# Shaping a nanobody against a hemerythrin-like protein

The surface covered by this nanobody lay mostly on the helices of its target, a hemerythrin-like domain-containing protein from Bacteroidota. It combined hydrophobic patches, many acidic side chains and a loop near the N-terminus.

Target sequence: MQKDAPAYKGLPTGLEEKAAYASNFYEEDLVTHFAEEEKILKMVVGIQPALDVLIEAIFNEHQELHSLFKLINENPDLAVHLNETGKKLEDHVRKEERELFPMIQESCTEEMMIAIDKSLSAK

Starting nanobody: QVQLQESGGGLEQAGDSLRLSCAASGLLFSLFDMGWFRQAPGKEREFVAYISSSGSTTYYTNSVKGRFTISRDNAKNTVYLQMNSLKPEDTAVYYCARGLLMRFLGDFDPDAYWGQGTQVTVSS

Structure prediction before any mutation:
Amino acid sequence: MQKDAPAYKGLPTGLEEKAAYASNFYEEDLVTHFAEEEKILKMVVGIQPALDVLIEAIFNEHQELHSLFKLINENPDLAVHLNETGKKLEDHVRKEERELFPMIQESCTEEMMIAIDKSLSAK
Amino acid sequence: QVQLQESGGGLEQAGDSLRLSCAASGLLFSLFDMGWFRQAPGKEREFVAYISSSGSTTYYTNSVKGRFTISRDNAKNTVYLQMNSLKPEDTAVYYCARGLLMRFLGDFDPDAYWGQGTQVTVSS
Repeated sequence: MQKDAPAYKGLPTGLEEKAAYASNFYEEDLVTHFAEEEKILKMVVGIQPALDVLIEAIFNEHQELHSLFKLINENPDLAVHLNETGKKLEDHVRKEERELFPMIQESCTEEMMIAIDKSLSAK
Repeated sequence: QVQLQESGGGLEQAGDSLRLSCAASGLLFSLFDMGWFRQAPGKEREFVAYISSSGSTTYYTNSVKGRFTISRDNAKNTVYLQMNSLKPEDTAVYYCARGLLMRFLGDFDPDAYWGQGTQVTVSS
């Protein structure tokens, strides 16, 4: 039933169309999403050692994902590469939802969280 | 810890309207996509509606298209479900949920926190 939940029905079925969709998603959505998250992470570095370890992991995963998405059109085994990239992004997003953002909210004061929200609005 | 609180449920007649609310505690609400799900007795939880973090993109399961409208107010950390032309088949507990990058992932976290929900009962 979870597989019926989200908005993206009608995804392309051919490998080349999937690659084009993924590349467009990367340029139009993901790059900006990572930049906004990194802005948040830079504001909260140093507050708690366990959070700092997680922050470092997130930055490393962003670098890996940048590389994976940029290589989509250069990889001769496109089907395998697209699957690896998708699974890596899913695992990354789940870590953010389950670990990163809960730890930020637990570790930050209300005043710090308000500052973070203002920073995101100032874009 | 993020908490989602659903409200606005009730007992209605077929053809009536009802508006559900979901208030999110915690900050960064504007970063997240939001959705509504429902679970009828003895059935699995099913997707109802989705709205992107900016509010610009919405999507509905076929059985509610044209009758239900999802909206959000990021200033109030709240998402709404306007339910018009209610049918007995709409009877369920309604839950809200949040997620990231749902445009690409196409799925919500199966281990996501689910609140108590709000009961909607539609009699014929």

All structures and binding outcomes described here were computed, and none was measured.

At the start, the binder's CDR1 loop lay against target Ile40, Phe101 and Met113, while CDR3 reached from target Phe25 across to Val93 and Glu97. CDR2 and the framework met the N-terminal loop. Each step made one mutation in the running best and was judged against it, and only improvements were carried forward.

## The CDR3 contacts and neighbouring CDR1

The Leu100→Arg change hurt predicted binding. In CDR3, the leucine had rested against target Val93, Glu97 and Phe101, with a backbone hydrogen bond to Glu97. Arginine kept Phe101, hydrogen-bonded to target His33 and formed salt bridges with Glu37 and Glu96. These attractive-looking pairs apparently did not repay the loss of a hydrophobic fit, perhaps because charges must shed water to enter an interface.

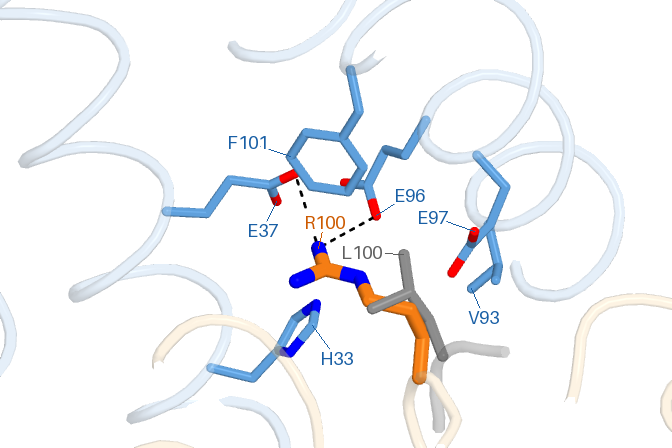
Leu100→Arg near target His33, Glu37, Glu96 and Phe101, with the old side chain gray, the new one orange and target residues blue. Throughout, dashed lines are the polar contacts of just the one model drawn; a bond that most other predictions lack is treated as absent in the text.

When introduced into this binder, Phe104→Leu had no clear effect on modelled binding. The CDR3 phenylalanine had touched target Ala22, Phe25, Gly86 and Leu89. Leucine held on to Phe25 and Leu89 and found Tyr21 and Phe69, suggesting that one set of hydrophobic contacts could replace another in this design. Phenylalanine stayed.

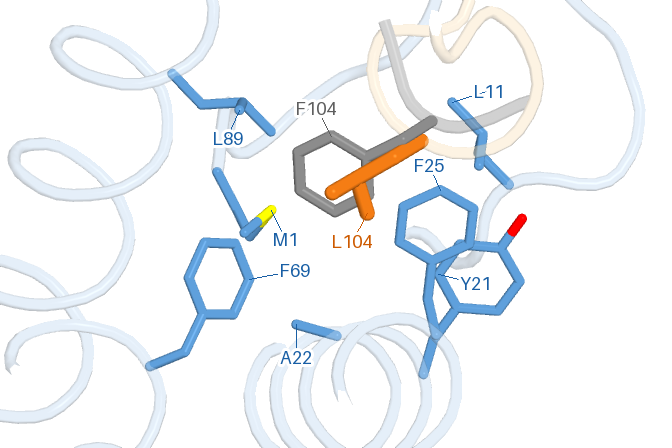
Phe104→Leu among target Tyr21, Phe25, Phe69 and Leu89.

With Leu100→Asn, computed binding went down. Asparagine still met target Val93 and hydrogen-bonded to Glu97, but no longer reached Phe101. The pose shifted, and binder Asp109 lost its salt bridge to target Arg98. Because asparagine is close to leucine in size, its polarity was a likely source of the penalty.

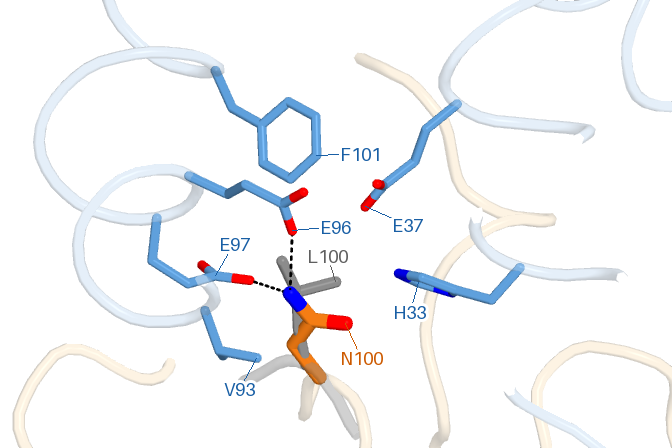
Leu100→Asn with target Val93, Glu97 and Phe101.

Phe32→Val pushed predicted binding essentially nowhere. The CDR1 ring had leaned on target Phe101, whereas the smaller valine found no lasting partner. That ring contact therefore seemed dispensable, although removing it brought no advantage.

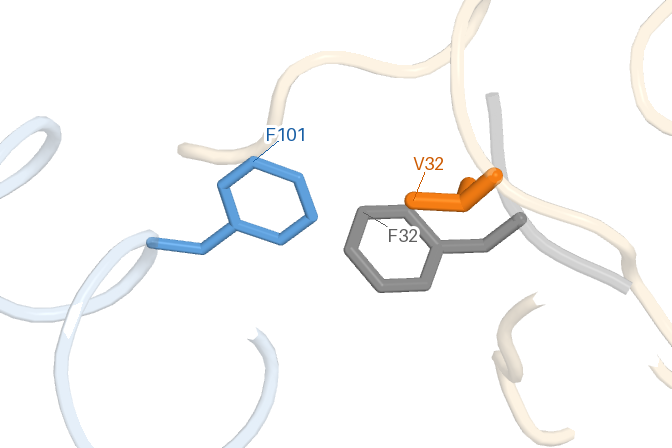
Phe32→Val beside target Phe101.

Against the target, Arg103→Tyr made for a worse predicted binder. This CDR3 arginine had formed a salt bridge with target Asp29 and a backbone hydrogen bond to Tyr21. Tyrosine instead lay against target Tyr8 and Leu11 in an altered pose, and binder Asp111 lost its salt bridge to target Arg98. The positive charge had probably helped to position the loop.

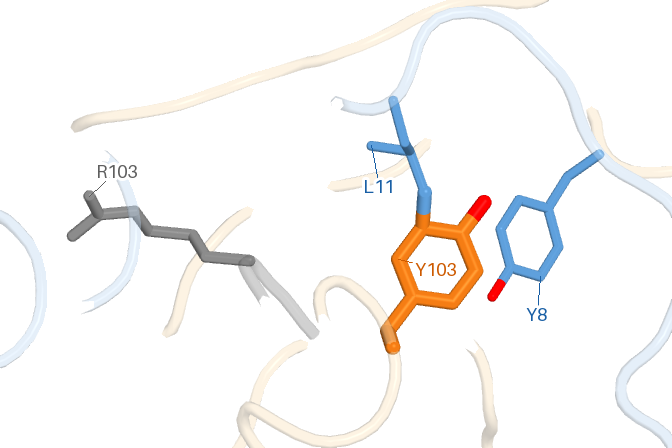
Arg103→Tyr near target Tyr8 and Leu11, with the old binder laid onto the new pose.

The Leu100→Lys change hurt computed binding. The variant could not be placed reliably, so nothing could be said about what replaced leucine's contacts with target Val93, Glu97 and Phe101. The result was nevertheless consistent with a preference for a nonpolar side chain here.

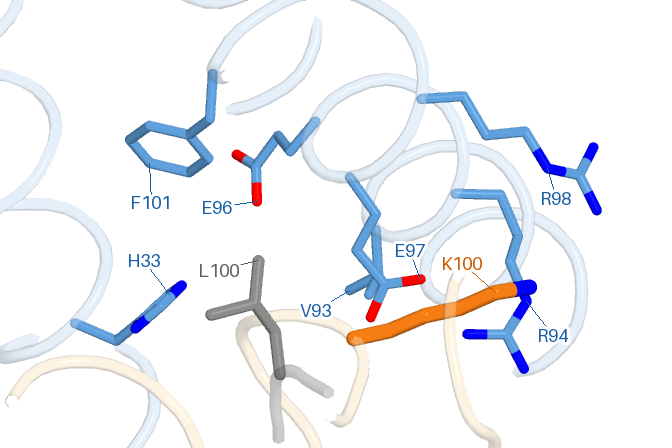
Leu100→Lys laid onto the earlier design's pose, near target Val93, Glu97 and Phe101.

Introducing Gly99→Pro severely impaired predicted binding. This CDR3 glycine had only grazed target Glu97, and the proline variant gave no trustworthy pose. Glycine permits backbone angles that proline's ring forbids, so the mutation may have distorted the loop just before binder Leu100. The starting nanobody remained the running best.

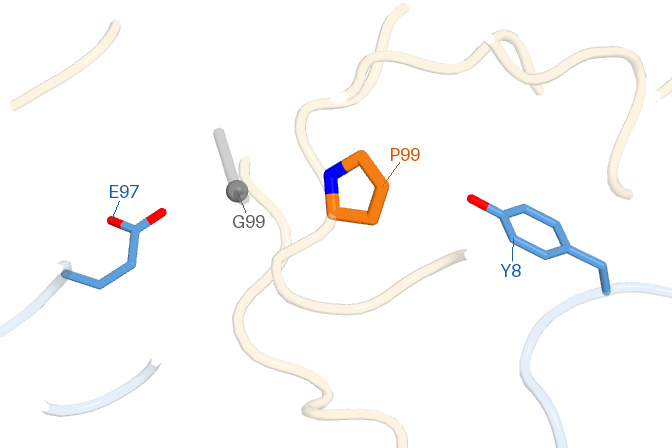
Gly99→Pro with target Tyr8 and Glu97.

## CDR1 and the target's C-terminal region

With Ser30→Arg, modelled binding went up. Serine had made no persistent contact, but the longer arginine formed a salt bridge with target Asp117 and lay along Leu120 and Ser121. Binder Leu28 lost its backbone hydrogen bond to target Asp117, a cost that the added reach and complementary charge apparently outweighed. Arg30 entered the running best.

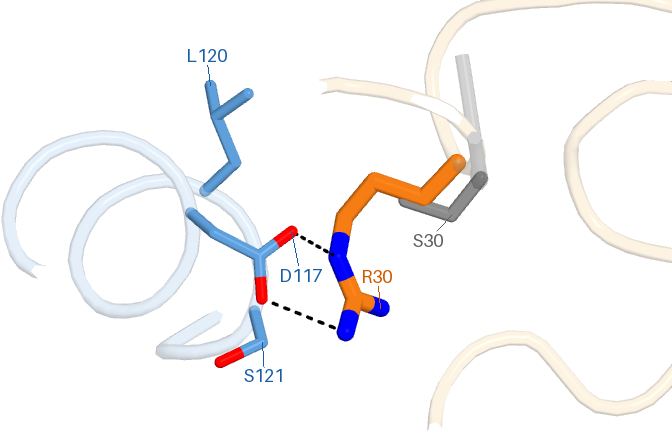
Ser30→Arg beside target Asp117, Leu120 and Ser121.

Phe32→Tyr pushed predicted binding upward. Tyrosine adds a hydroxyl to the ring, yet it touched target Phe101 as before and showed no new hydrogen bond. The pose moved, bringing binder Phe47 against target Ala7 and binder Asp109 against target Glu97, while binder Leu100 lost its backbone hydrogen bond. These mixed changes did not clearly explain the gain. Tyr32 was carried forward with Arg30.

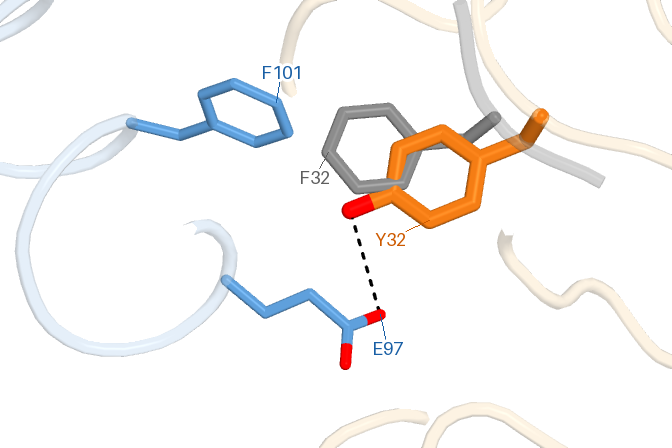
Phe32→Tyr with target Glu97 and Phe101.

Leu28→Ile made for an essentially unchanged binder in the predictions. Leucine had touched target Phe101, while isoleucine, which branches closer to the backbone, touched Ile40. Binder Leu27 lost target Gln105 and Met113, and binder Arg30 gained a hydrogen bond to target Ser121. The exchanges appeared to balance, and leucine was retained.

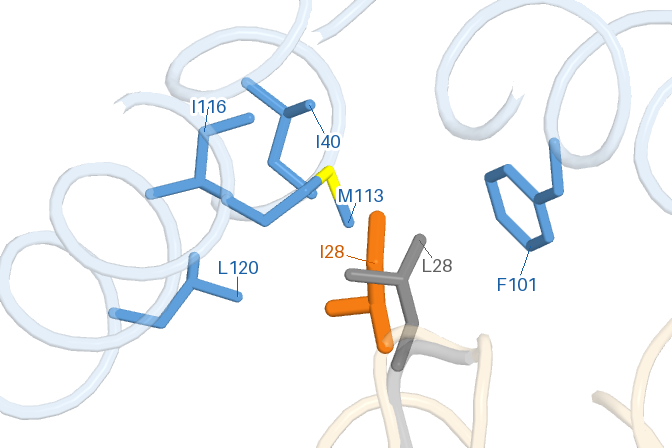
Leu28→Ile among target Ile40, Phe101 and Met113.

## The hydrophobic side chains of CDR3

The Leu100→Arg change, now made alongside Arg30 and Tyr32, badly hurt predicted binding. Leucine's contacts with target Val93, Glu97 and Phe101 disappeared, and arginine found no stable partner as the binder repositioned. The absence of the salt bridges it had made earlier may explain the larger penalty.

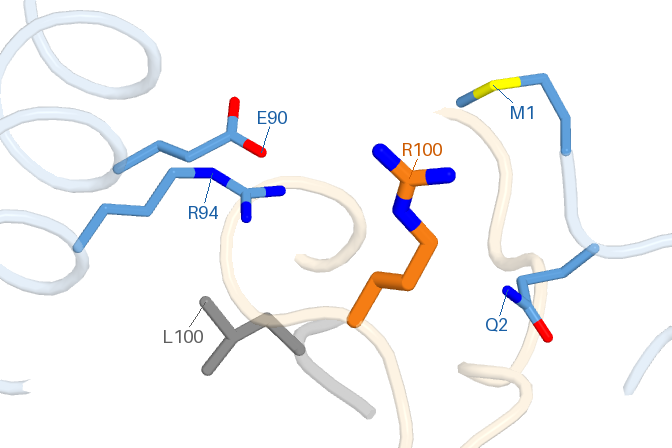
Leu100→Arg with target Met1, Gln2, Glu90 and Arg94, the old binder laid onto the new pose.

When introduced into this running best, Phe104→Leu impaired modelled binding. Leucine preserved contact with target Ala22, Phe25, Phe69 and Leu89 and added Tyr21, but lost Met1 and Gly86. Phenylalanine already reached target Phe69 in this pose and may have filled the site more fully. A mutation that had been neutral in one background thus carried a cost in another.

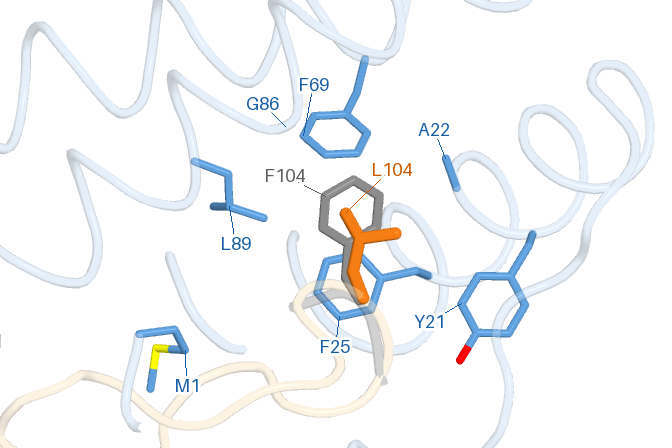
Phe104→Leu among target Ala22, Phe25, Phe69, Gly86 and Leu89.

## Across CDR2, CDR1 and CDR3

With Tyr50→Val, computed binding stayed put. Both side chains at this CDR2 position touched target Tyr8, so a large ring seemed unnecessary for that contact. As the pose adjusted, binder Thr57 gained a hydrogen bond to target Asp29, while binder Tyr32 left target Phe101. Tyr50 was kept.

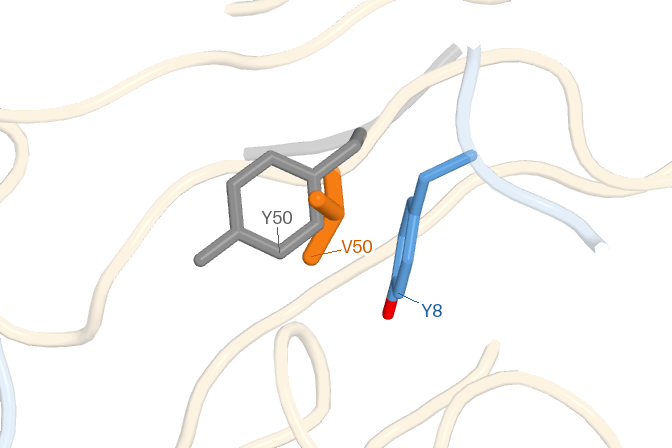
Tyr50→Val beside target Tyr8.

Leu31→Asp pushed predicted binding sharply downward. The CDR1 leucine had nestled against target Ile40 and Phe101, and no dependable pose emerged with aspartate. A short, charged side chain would be a poor match for that hydrophobic patch, and nearby target Glu36 might also have repelled it.

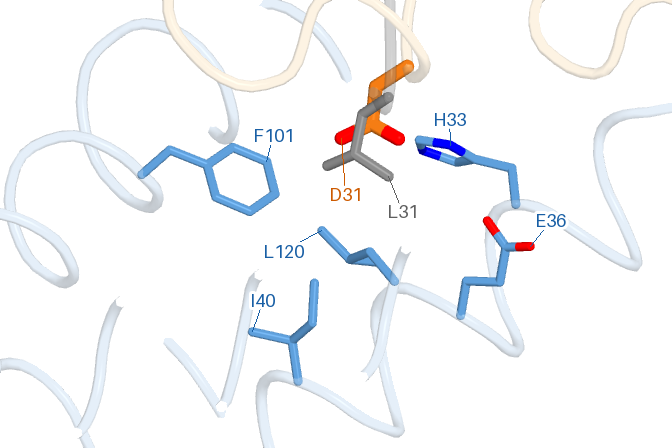
Leu31→Asp near target Glu36, Ile40 and Phe101.

Against the target, Phe104→Trp made for a binder of about the same predicted strength. The larger ring retained target Ala22, Phe25, Phe69, Gly86 and Leu89, losing Met1. The site apparently had room for tryptophan without rewarding its bulk, and phenylalanine remained in place.

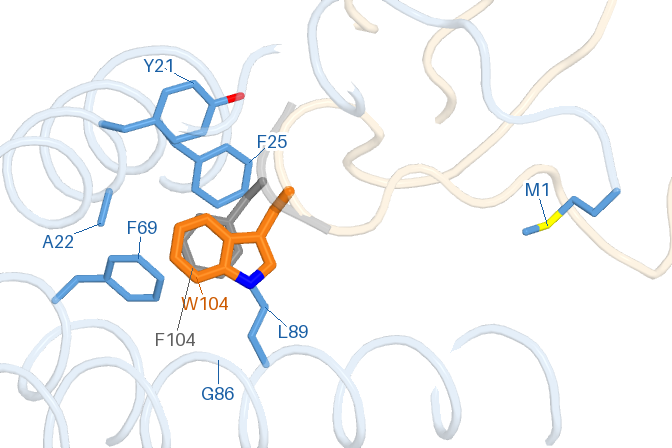
Phe104→Trp among target Ala22, Phe25, Phe69 and Leu89.

The Leu28→Tyr change was neutral for modelled binding. Tyrosine kept leucine's contact with target Phe101 and added a hydrogen bond to that residue's backbone. Meanwhile, binder Arg30 lost its salt bridge to target Asp117, so one polar interaction may simply have offset another. Leu28 stayed.

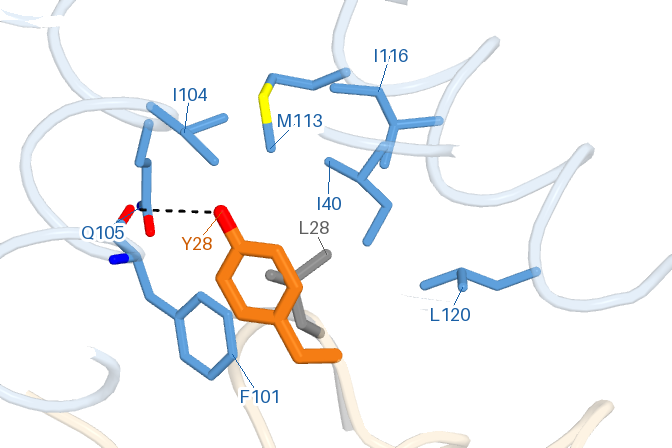
Leu28→Tyr with target Ile40, Phe101 and Met113.

When introduced into CDR2, Ser56→Arg improved predicted binding. Serine had lacked a steady partner, whereas arginine hydrogen-bonded to target Thr32 and the backbone of Glu28. Its length and hydrogen-bond donors probably helped, since it formed no salt bridge itself. The pose also shifted: binder Arg30 formed a salt bridge with target Glu36, binder Leu31 touched the same glutamate, and framework Phe37 met target Gln2. Arg56 joined the running best.

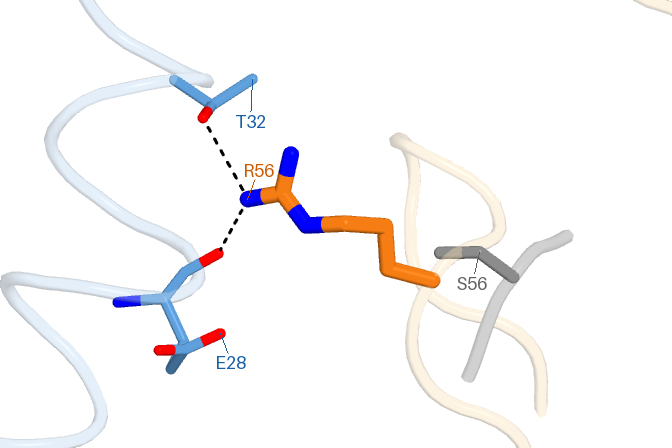
Ser56→Arg beside target Glu28 and Thr32.

With Leu100→Arg in this background, computed binding fell steeply. Arginine gave up leucine's contacts with target Val93, Glu97 and Phe101 and ended up near target Arg94, where like charges would be expected to repel. In the shifted pose, binder Arg56 also lost its hydrogen bond to target Thr32. Leucine was retained.

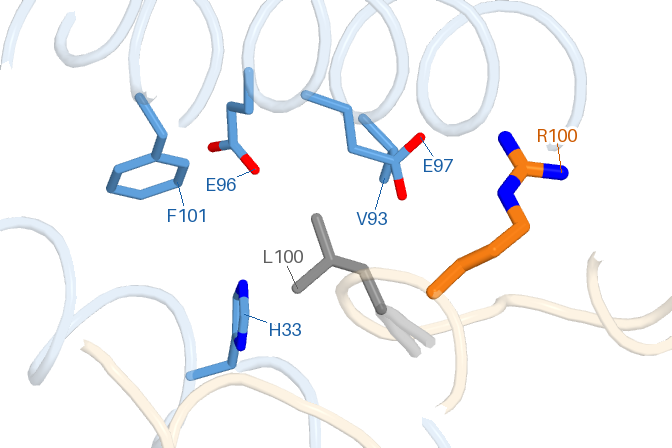
Leu100→Arg with target Val93, Glu97 and Phe101.

## The whole interface

The best design overall carried Ser30→Arg + Phe32→Tyr + Ser56→Arg. It was predicted to bind far better than the starting nanobody, although confidence in its modelled interface was only moderate.

Final nanobody: QVQLQESGGGLEQAGDSLRLSCAASGLLFRLYDMGWFRQAPGKEREFVAYISSSGRTTYYTNSVKGRFTISRDNAKNTVYLQMNSLKPEDTAVYYCARGLLMRFLGDFDPDAYWGQGTQVTVSS

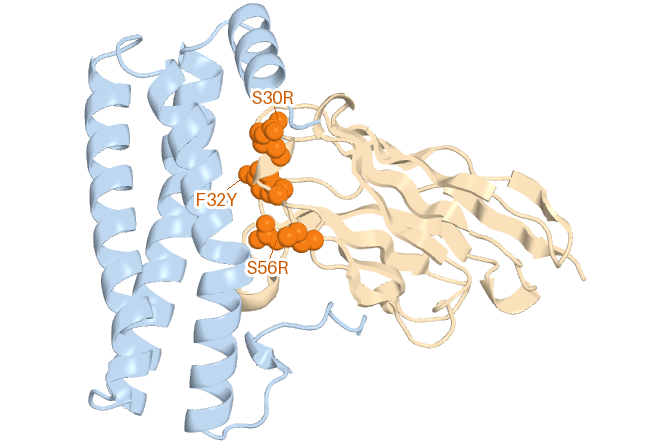
The final complex, with the target pale blue, the binder pale orange and the side chains that differ from the start shown as orange spheres.

The predictions favored a hydrophobic centre on the binder: Leu100 against target Val93 and Phe101, Leu31 against target Ile40 and Phe101, and an aromatic residue at position 104 among target Phe25, Phe69 and Leu89. They also favored keeping binder Gly99, probably for loop shape, and binder Arg103 opposite target Asp29. Binder Leu101 and Leu105 added hydrophobic contacts but were never varied.

Around that centre, the predictions favored long, positively charged arginines at binder positions 30 and 56, where serines had gone unused, and tyrosine at position 32 for less evident reasons. Binder positions 28 and 50 tolerated the alternatives tried. The changes to avoid were charged or polar residues at 100, aspartate at 31, proline at 99, tyrosine at 103 and, once Arg30 and Tyr32 were present, leucine at 104. On this surface, modelled binding benefited from new polar contacts at the edges while the hydrophobic centre stayed intact.